# Side-chain variation in a minibinder against an Onygenales CSN8/PSMD8/EIF3K domain-containing protein

A binder at this site had to accommodate acidic side chains, arginines and nonpolar groups lying close together on a largely helical surface. Covering such a surface can shield hydrophobic atoms, but it can also strip water from charges that then need new partners. The target was a CSN8/PSMD8/EIF3K domain-containing protein from Onygenales, possibly a single domain of it, and the binder was a 91-residue minibinder.

Target sequence: MVSMADIAQVLATTPSPAILLQNLMELEGDVSLTFGNTHMASDTEFLSIYYSSYFLVLLLEDEINEARALTRRLPTSLVAADSTIQSTISLLRAVWNKNHEKIYHILRQTPWPESIKSLVQQYQLHLQNKTFKDISLAYGSIRPSTAAVYLGLDSFVGEDAMSDSADNTSPELVAMFTSKGWEWNAESKLFIPKVTTQAPKATDSGSAVIGRLAAQLRGHGA

Starting binder sequence: GEEEKERVKAELRELVARARASNSVKEMMDLMLQITEVLEGLPILKTRAKRARIIYRKIKAMGVKDPEEMKKLVEIFVLWAGLASEEFLNF

Backbone model:
Amino acid sequence: MVSMADIAQVLATTPSPAILLQNLMELEGDVSLTFGNTHMASDTEFLSIYYSSYFLVLLLEDEINEARALTRRLPTSLVAADSTIQSTISLLRAVWNKNHEKIYHILRQTPWPESIKSLVQQYQLHLQNKTFKDISLAYGSIRPSTAAVYLGLDSFVGEDAMSDSADNTSPELVAMFTSKGWEWNAESKLFIPKVTTQAPKATDSGSAVIGRLAAQLRGHGA
Amino acid sequence: GEEEKERVKAELRELVARARASNSVKEMMDLMLQITEVLEGLPILKTRAKRARIIYRKIKAMGVKDPEEMKKLVEIFVLWAGLASEEFLNF
């Protein structure tokens, strides 16, 4: 009953992470009741895509405890055999431990199946946006190198940041963060984060604004 | 607070135990519904409650009459409601 065509349709047509999560939960009923825990599914590719999408959507919705609960529902043989599922579990661990370098490493270096690459990109953007806001609320000042690590932008810092010499901070990082509303103190070589959110747009996440920010950030590459 | 959470956990443990011990399809269905309603009463468990409601509805739609088949479905429900492990009762 449940097939690759069903998951491909859901992934292709669902406009927001919240609706996608609801749809994946609806499919879980059919997946679990069709395949059960006593059968290794003969369609390992379907289960790999389905559960990896489910993990990523749970992370997109900031449901880290429910993502952990999902790891306990998976067939042991699928976890043991499937590298994509293994990568999503490693990602969950990195997110749980707030290991930002590991998170971006997994997101960027894992050979994700084509059907879920869009979700991976959406999660990276979500994480960057959420982390930027968290830093803005938590820090009175922050080093560019520290902010870059948190945001997966450490390729712009380079080894010059380890030198105490003046003016080792990347102008691109300064321009990027000041365009988002942070102040730059050139004497201390620190950013002064500011809360820049006035009123949120009508859409929650996944809006066209987020898409434009992702394109801007991707333009600097890793 | 903490006393309310412990009361809810104790209630969930009892309902799960009764569902697992039952030999009545009707009773198992009623107990799965009660479990779902308890989860829905706690906002911190909203995603878990949604999942439980979805699974409950699909099990109900299957129209299972055989108690042995329903026992297997109860185990799937308990797993997906996040009640199979004490670790997930720590909320």

Each round made one mutation in the running best and was compared with it. All structures and outcomes were computational predictions, not laboratory measurements.

## Binder helix 3 beside target E66

In round 1, R48K left predicted binding unchanged. Binder R48, on helix 3, formed a salt bridge with target E66, and lysine preserved it. Either positive group appeared adequate, and the starting design remained the running best.

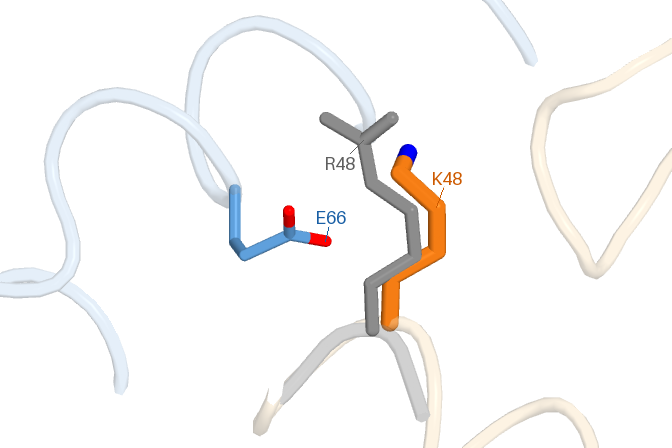
R48K beside target E66, with the old side chain in gray, the new one in orange and the target residue in blue. The close-ups each come from a single predicted structure, whose polar contacts are dashed; some don't hold up in repeat predictions, and the text doesn't count them.

Round 2 tested R48T, which also made little difference to predicted binding. Threonine replaced the salt bridge with a hydrogen bond to target E66, while binder F88 lost its packing against target A69 and R72. A positive charge at position 48 therefore seemed dispensable, although R48 was retained.

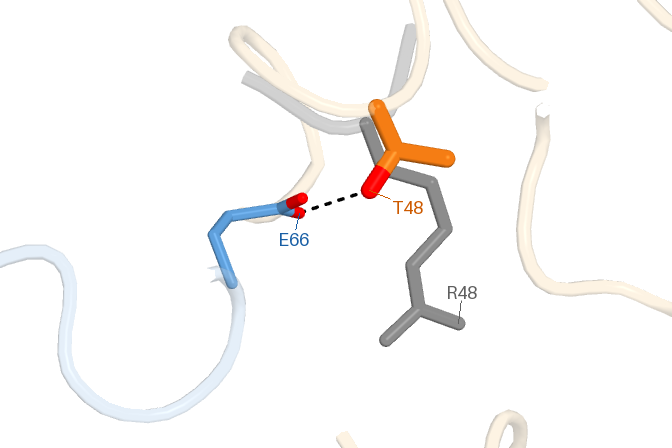
R48T shown with target E66.

## Binder helix 4 beside target R73

L79N, in round 3, was predicted to be neutral and was not kept. Binder L79, on helix 4, rested against target R73, whereas asparagine only grazed it. The salt bridge between binder E87 and target R68 also disappeared without evident cost.

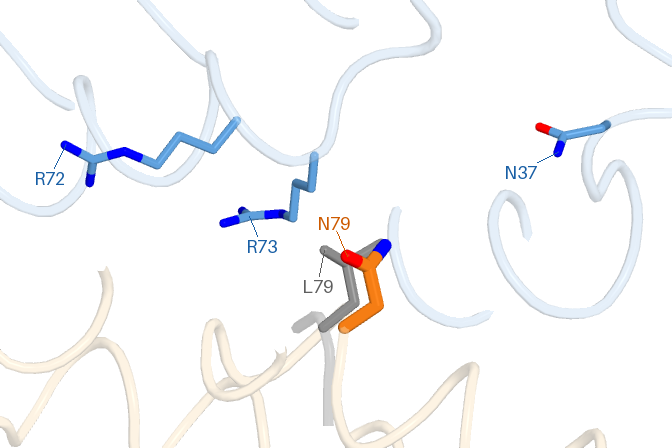
L79N with target N37, R72 and R73.

In round 4, L79E improved predicted binding and became part of the running best. Like asparagine, glutamate made only marginal contact with target R73. Longer-range attraction to the target's arginines may have helped, but direct contacts did not explain the gain.

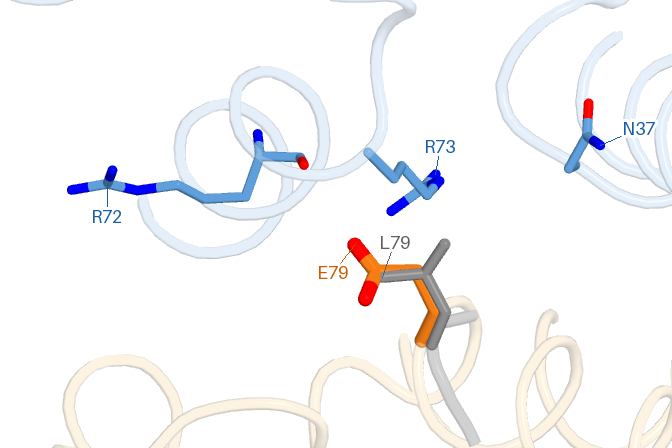
L79E with target N37, R72 and R73.

Round 5 introduced E79F, and predicted binding stayed about the same. Phenylalanine restored packing against target R73, and binder I55 gained contact with target G29. Negative charge was thus not required, perhaps because an aromatic ring against arginine offered a comparable benefit. E79 stayed in place.

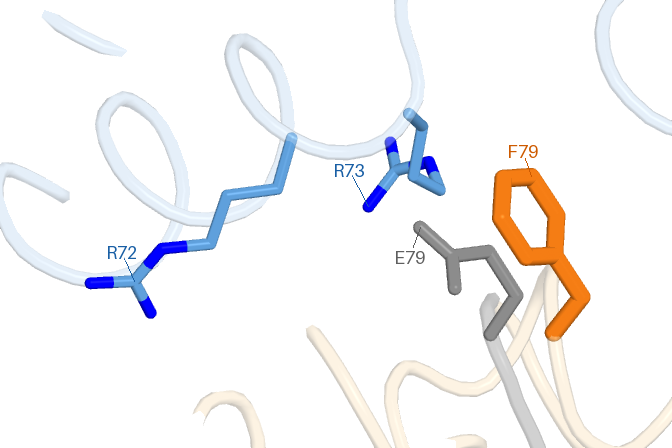
E79F beside target R72 and R73.

## Binder helix 3 across the target helices

Predicted binding was weaker with K58Y in round 6. Binder K58 had lain against target E26, G29 and L33 and formed salt bridges with E26 and D30. Tyrosine contacted G29 and D30 and made hydrogen bonds to D30 and the E26 backbone. These apparently could not replace charge pairing at this acidic patch, so lysine was kept.

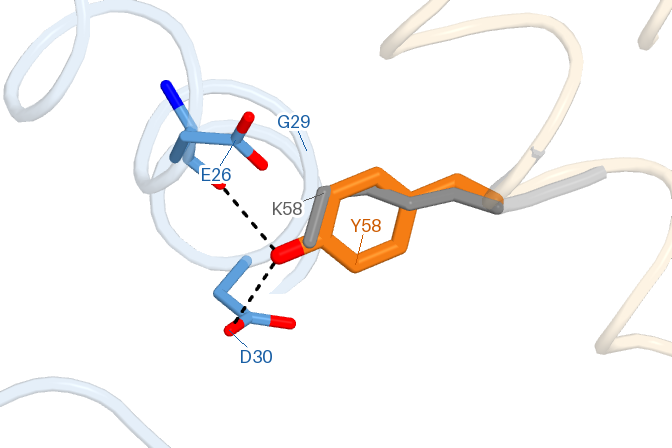
K58Y with target E26, G29 and D30, the old binder superimposed on the new pose.

In round 7, I55V reduced predicted binding and was set aside. Neither residue at this helix 3 position touched the target consistently, so the contacts gave no explanation. Valine's smaller volume or lower helix propensity may have affected the binder itself.

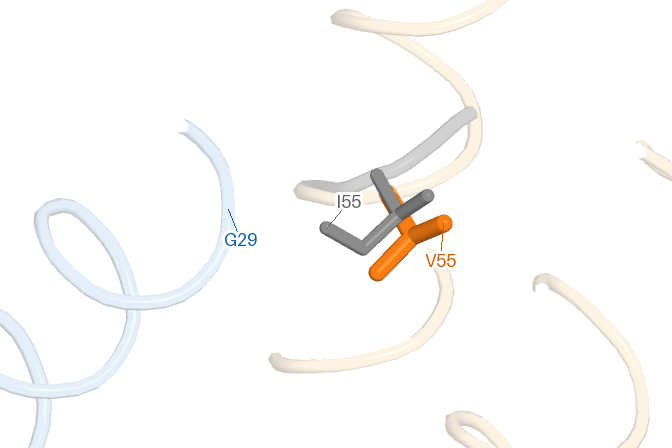
I55V shown with target G29.

R48H, tested in round 8, was predicted to destabilize the complex severely. Arginine had paired with target E66, but the histidine variant could not be placed reliably on the target. Because threonine had been tolerated, loss of charge alone was an unlikely cause. The ring may have fitted poorly, and the mutation was dropped.

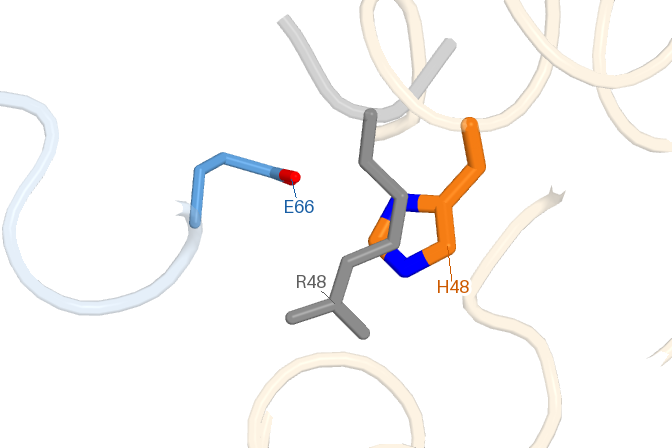
R48H shown with target E66.

Round 9 made the mutation K50G, which weakened predicted binding. Binder K50 had packed against target M25, whereas glycine held no lasting contact, although binder I76 gained one with target L33. Lost packing and glycine's tendency to loosen helices were both plausible causes. K50 was retained.

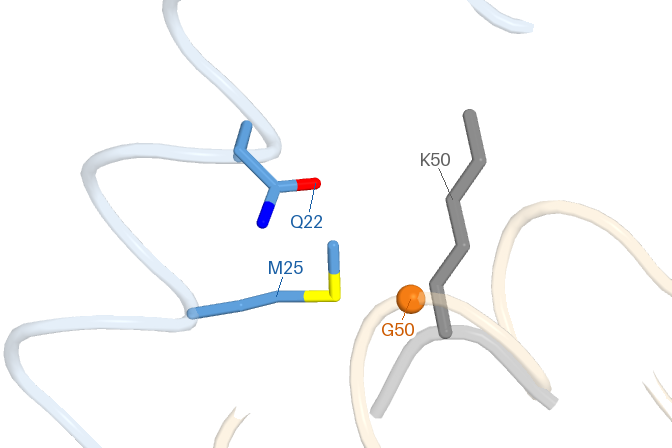
K50G with target Q22 and M25.

## The binder loop beside target R72

With F88Y in round 10, predicted binding was reduced, and phenylalanine stayed. Both rings at this loop position lay against target A69 and R72. The contacts therefore did not account for the difference, though the added hydroxyl may have been costly to remove from water.

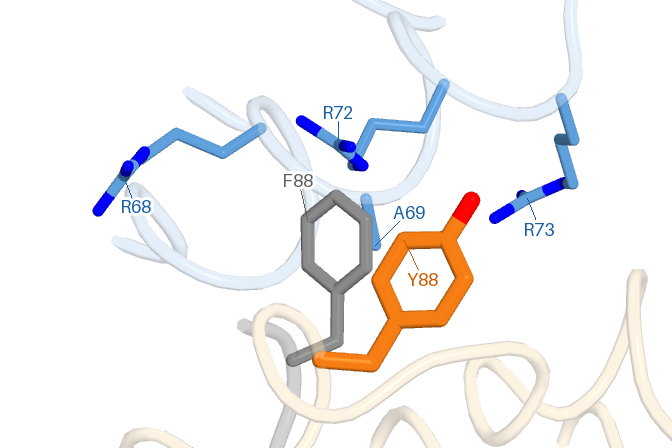
F88Y with target R68, A69, R72 and R73.

## Binder helix 3 beside target E63

In round 11, T47N made predicted binding far weaker and was rejected. Binder T47 had hydrogen-bonded to target E63 and packed against E63 and E66. Asparagine kept the hydrogen bond and the E66 contact but lost the E63 packing, while binder K58 gained packing against target D30. These small shifts hardly explained so large a loss, although the position may have disfavored a more polar side chain.

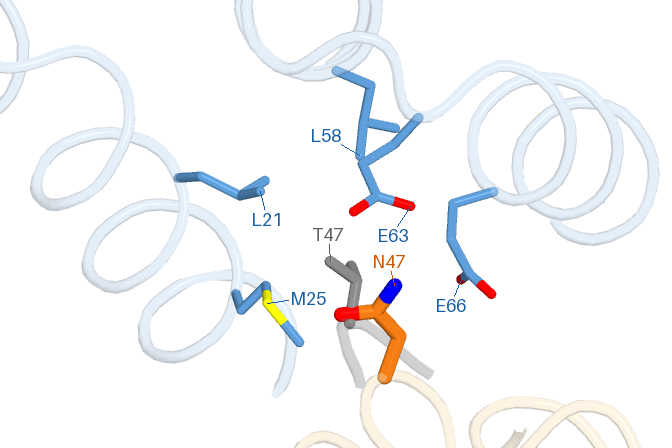
T47N with target L21, M25, L58, E63 and E66.

## The target surface from E26 to F35

W80Q was predicted to stabilize the complex in round 12 and was carried forward with L79E. Binder W80, on helix 4, had covered target E28, G29 and S32 and hydrogen-bonded to S32. Glutamine kept only the packing against E28 and S32, but binder I55, I59 and I76 gained contacts with target G29, L33 and S32, respectively. Removing the bulky indole may have let the helices settle closer together.

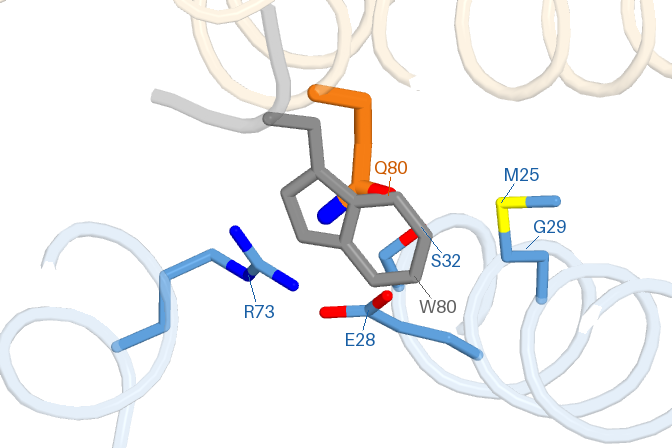
W80Q with target M25, E28, G29, S32 and R73.

Round 13 tested I76W, and predicted binding fell sharply. Binder I76, also on helix 4, had contacted target S32, L33 and F35. Tryptophan instead covered G29, S32 and L33, with a hydrogen bond to S32. Meanwhile, binder R51, I55 and K58 lost their respective packing against target M25, G29 and E26, suggesting that the large ring displaced helix 3. Isoleucine was kept.

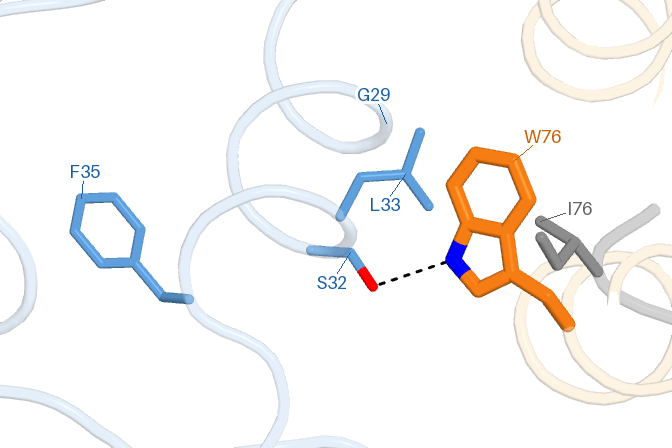
I76W with target G29, S32, L33 and F35.

In round 14, R57H had no clear effect on predicted binding and was not adopted. Binder R57, on helix 3, had formed a salt bridge with target E26, while histidine made no persistent contact. That bridge seemed to contribute little, possibly because binder K58 also paired with E26.

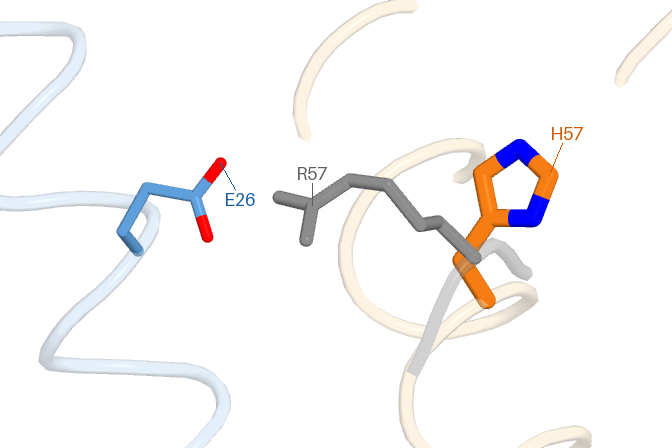
R57H beside target E26.

## The target surface around L21 and M25

T47F gave stronger predicted binding in round 15 and joined L79E+W80Q in the running best. Phenylalanine gave up threonine's hydrogen bond to target E63 but packed against L21, M25, E63 and E66. The added nonpolar contact apparently outweighed losing both the salt bridge from binder R48 to target E66 and the packing of binder I59 against target L33. Together with T47N, this suggested that hydrophobic coverage mattered more here than hydrogen bonding.

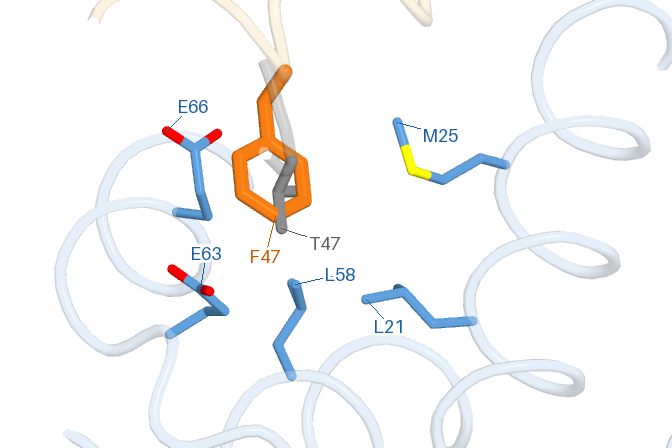
T47F with target L21, M25, L58, E63 and E66.

Predicted binding was unchanged by K50M in round 16, so lysine remained. Methionine lay against target M25 as lysine had, and binder Q80 gained a hydrogen bond to target S32. Given the glycine result, position 50 appeared to need a side chain long enough to reach M25, whether charged or not.

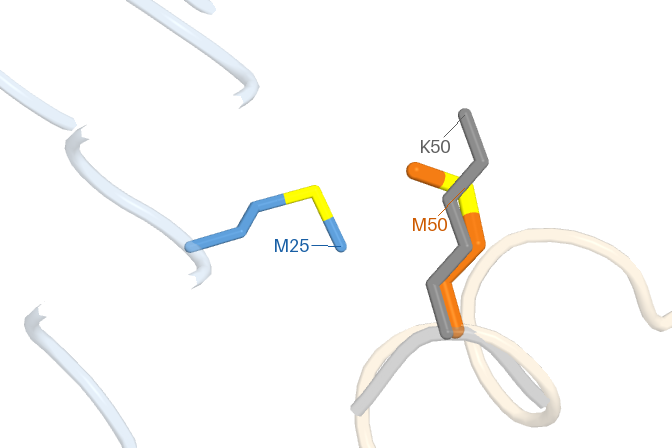
K50M beside target M25.

## The loop edge at target R72

In round 17, F88Q was predicted neither to stabilize nor to destabilize the complex and was not kept. Binder F88 had rested against target R72, whereas glutamine did not stay in contact. The ring thus seemed dispensable in this design, and the earlier penalty may have been particular to tyrosine.

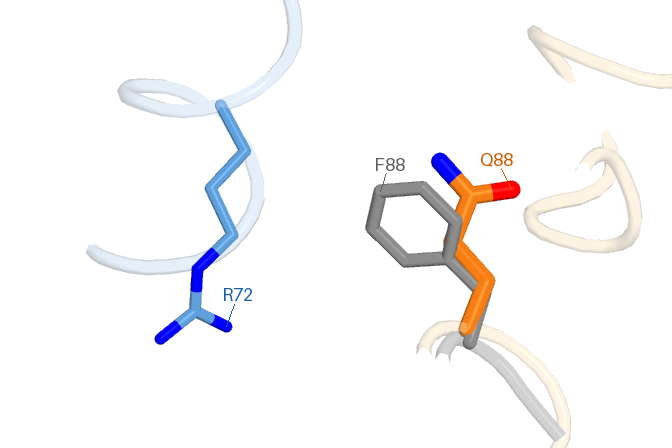
F88Q shown with target R72.

## What the predictions favored

The best design overall was T47F+L79E+W80Q. Its predicted binding was far stronger than that of the starting design, and its interface was modelled with confidence.

Final binder sequence: GEEEKERVKAELRELVARARASNSVKEMMDLMLQITEVLEGLPILKFRAKRARIIYRKIKAMGVKDPEEMKKLVEIFVEQAGLASEEFLNF

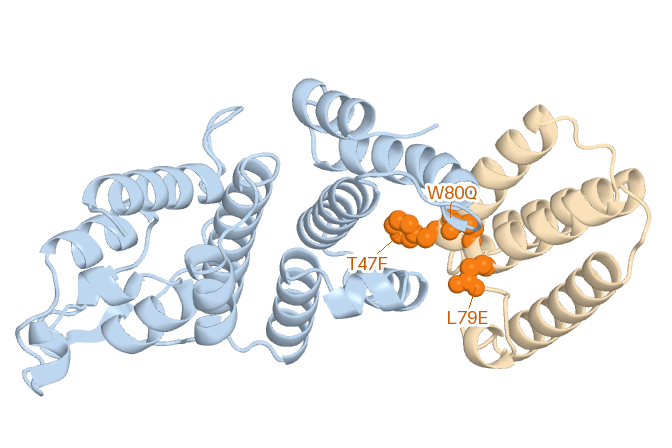
The whole final complex, with the target in pale blue, the binder in pale orange and the side chains of T47F+L79E+W80Q as orange spheres.

Binder helix 3 carried most of the modelled interface. The predictions favored a hydrophobic ring at position 47 against target L21 and M25, a long side chain at 50 against M25, isoleucine over valine at 55, and lysine at 58 to pair with target E26 and D30. Binder R51 formed a salt bridge with target E66, while binder I54 and M62 added packing, but none of these was varied.

On binder helix 4, the predictions favored moderate size near target G29 to L33, with isoleucine at 76 and glutamine at 80. Glutamate or phenylalanine suited position 79 beside target R73. The salt bridges from binder positions 48 and 57 and the ring at 88 each appeared optional. The binder residues to avoid, according to the predictions, were asparagine at 47, histidine at 48, glycine at 50, tyrosine at 58 or 88, and tryptophan at 76 or 80.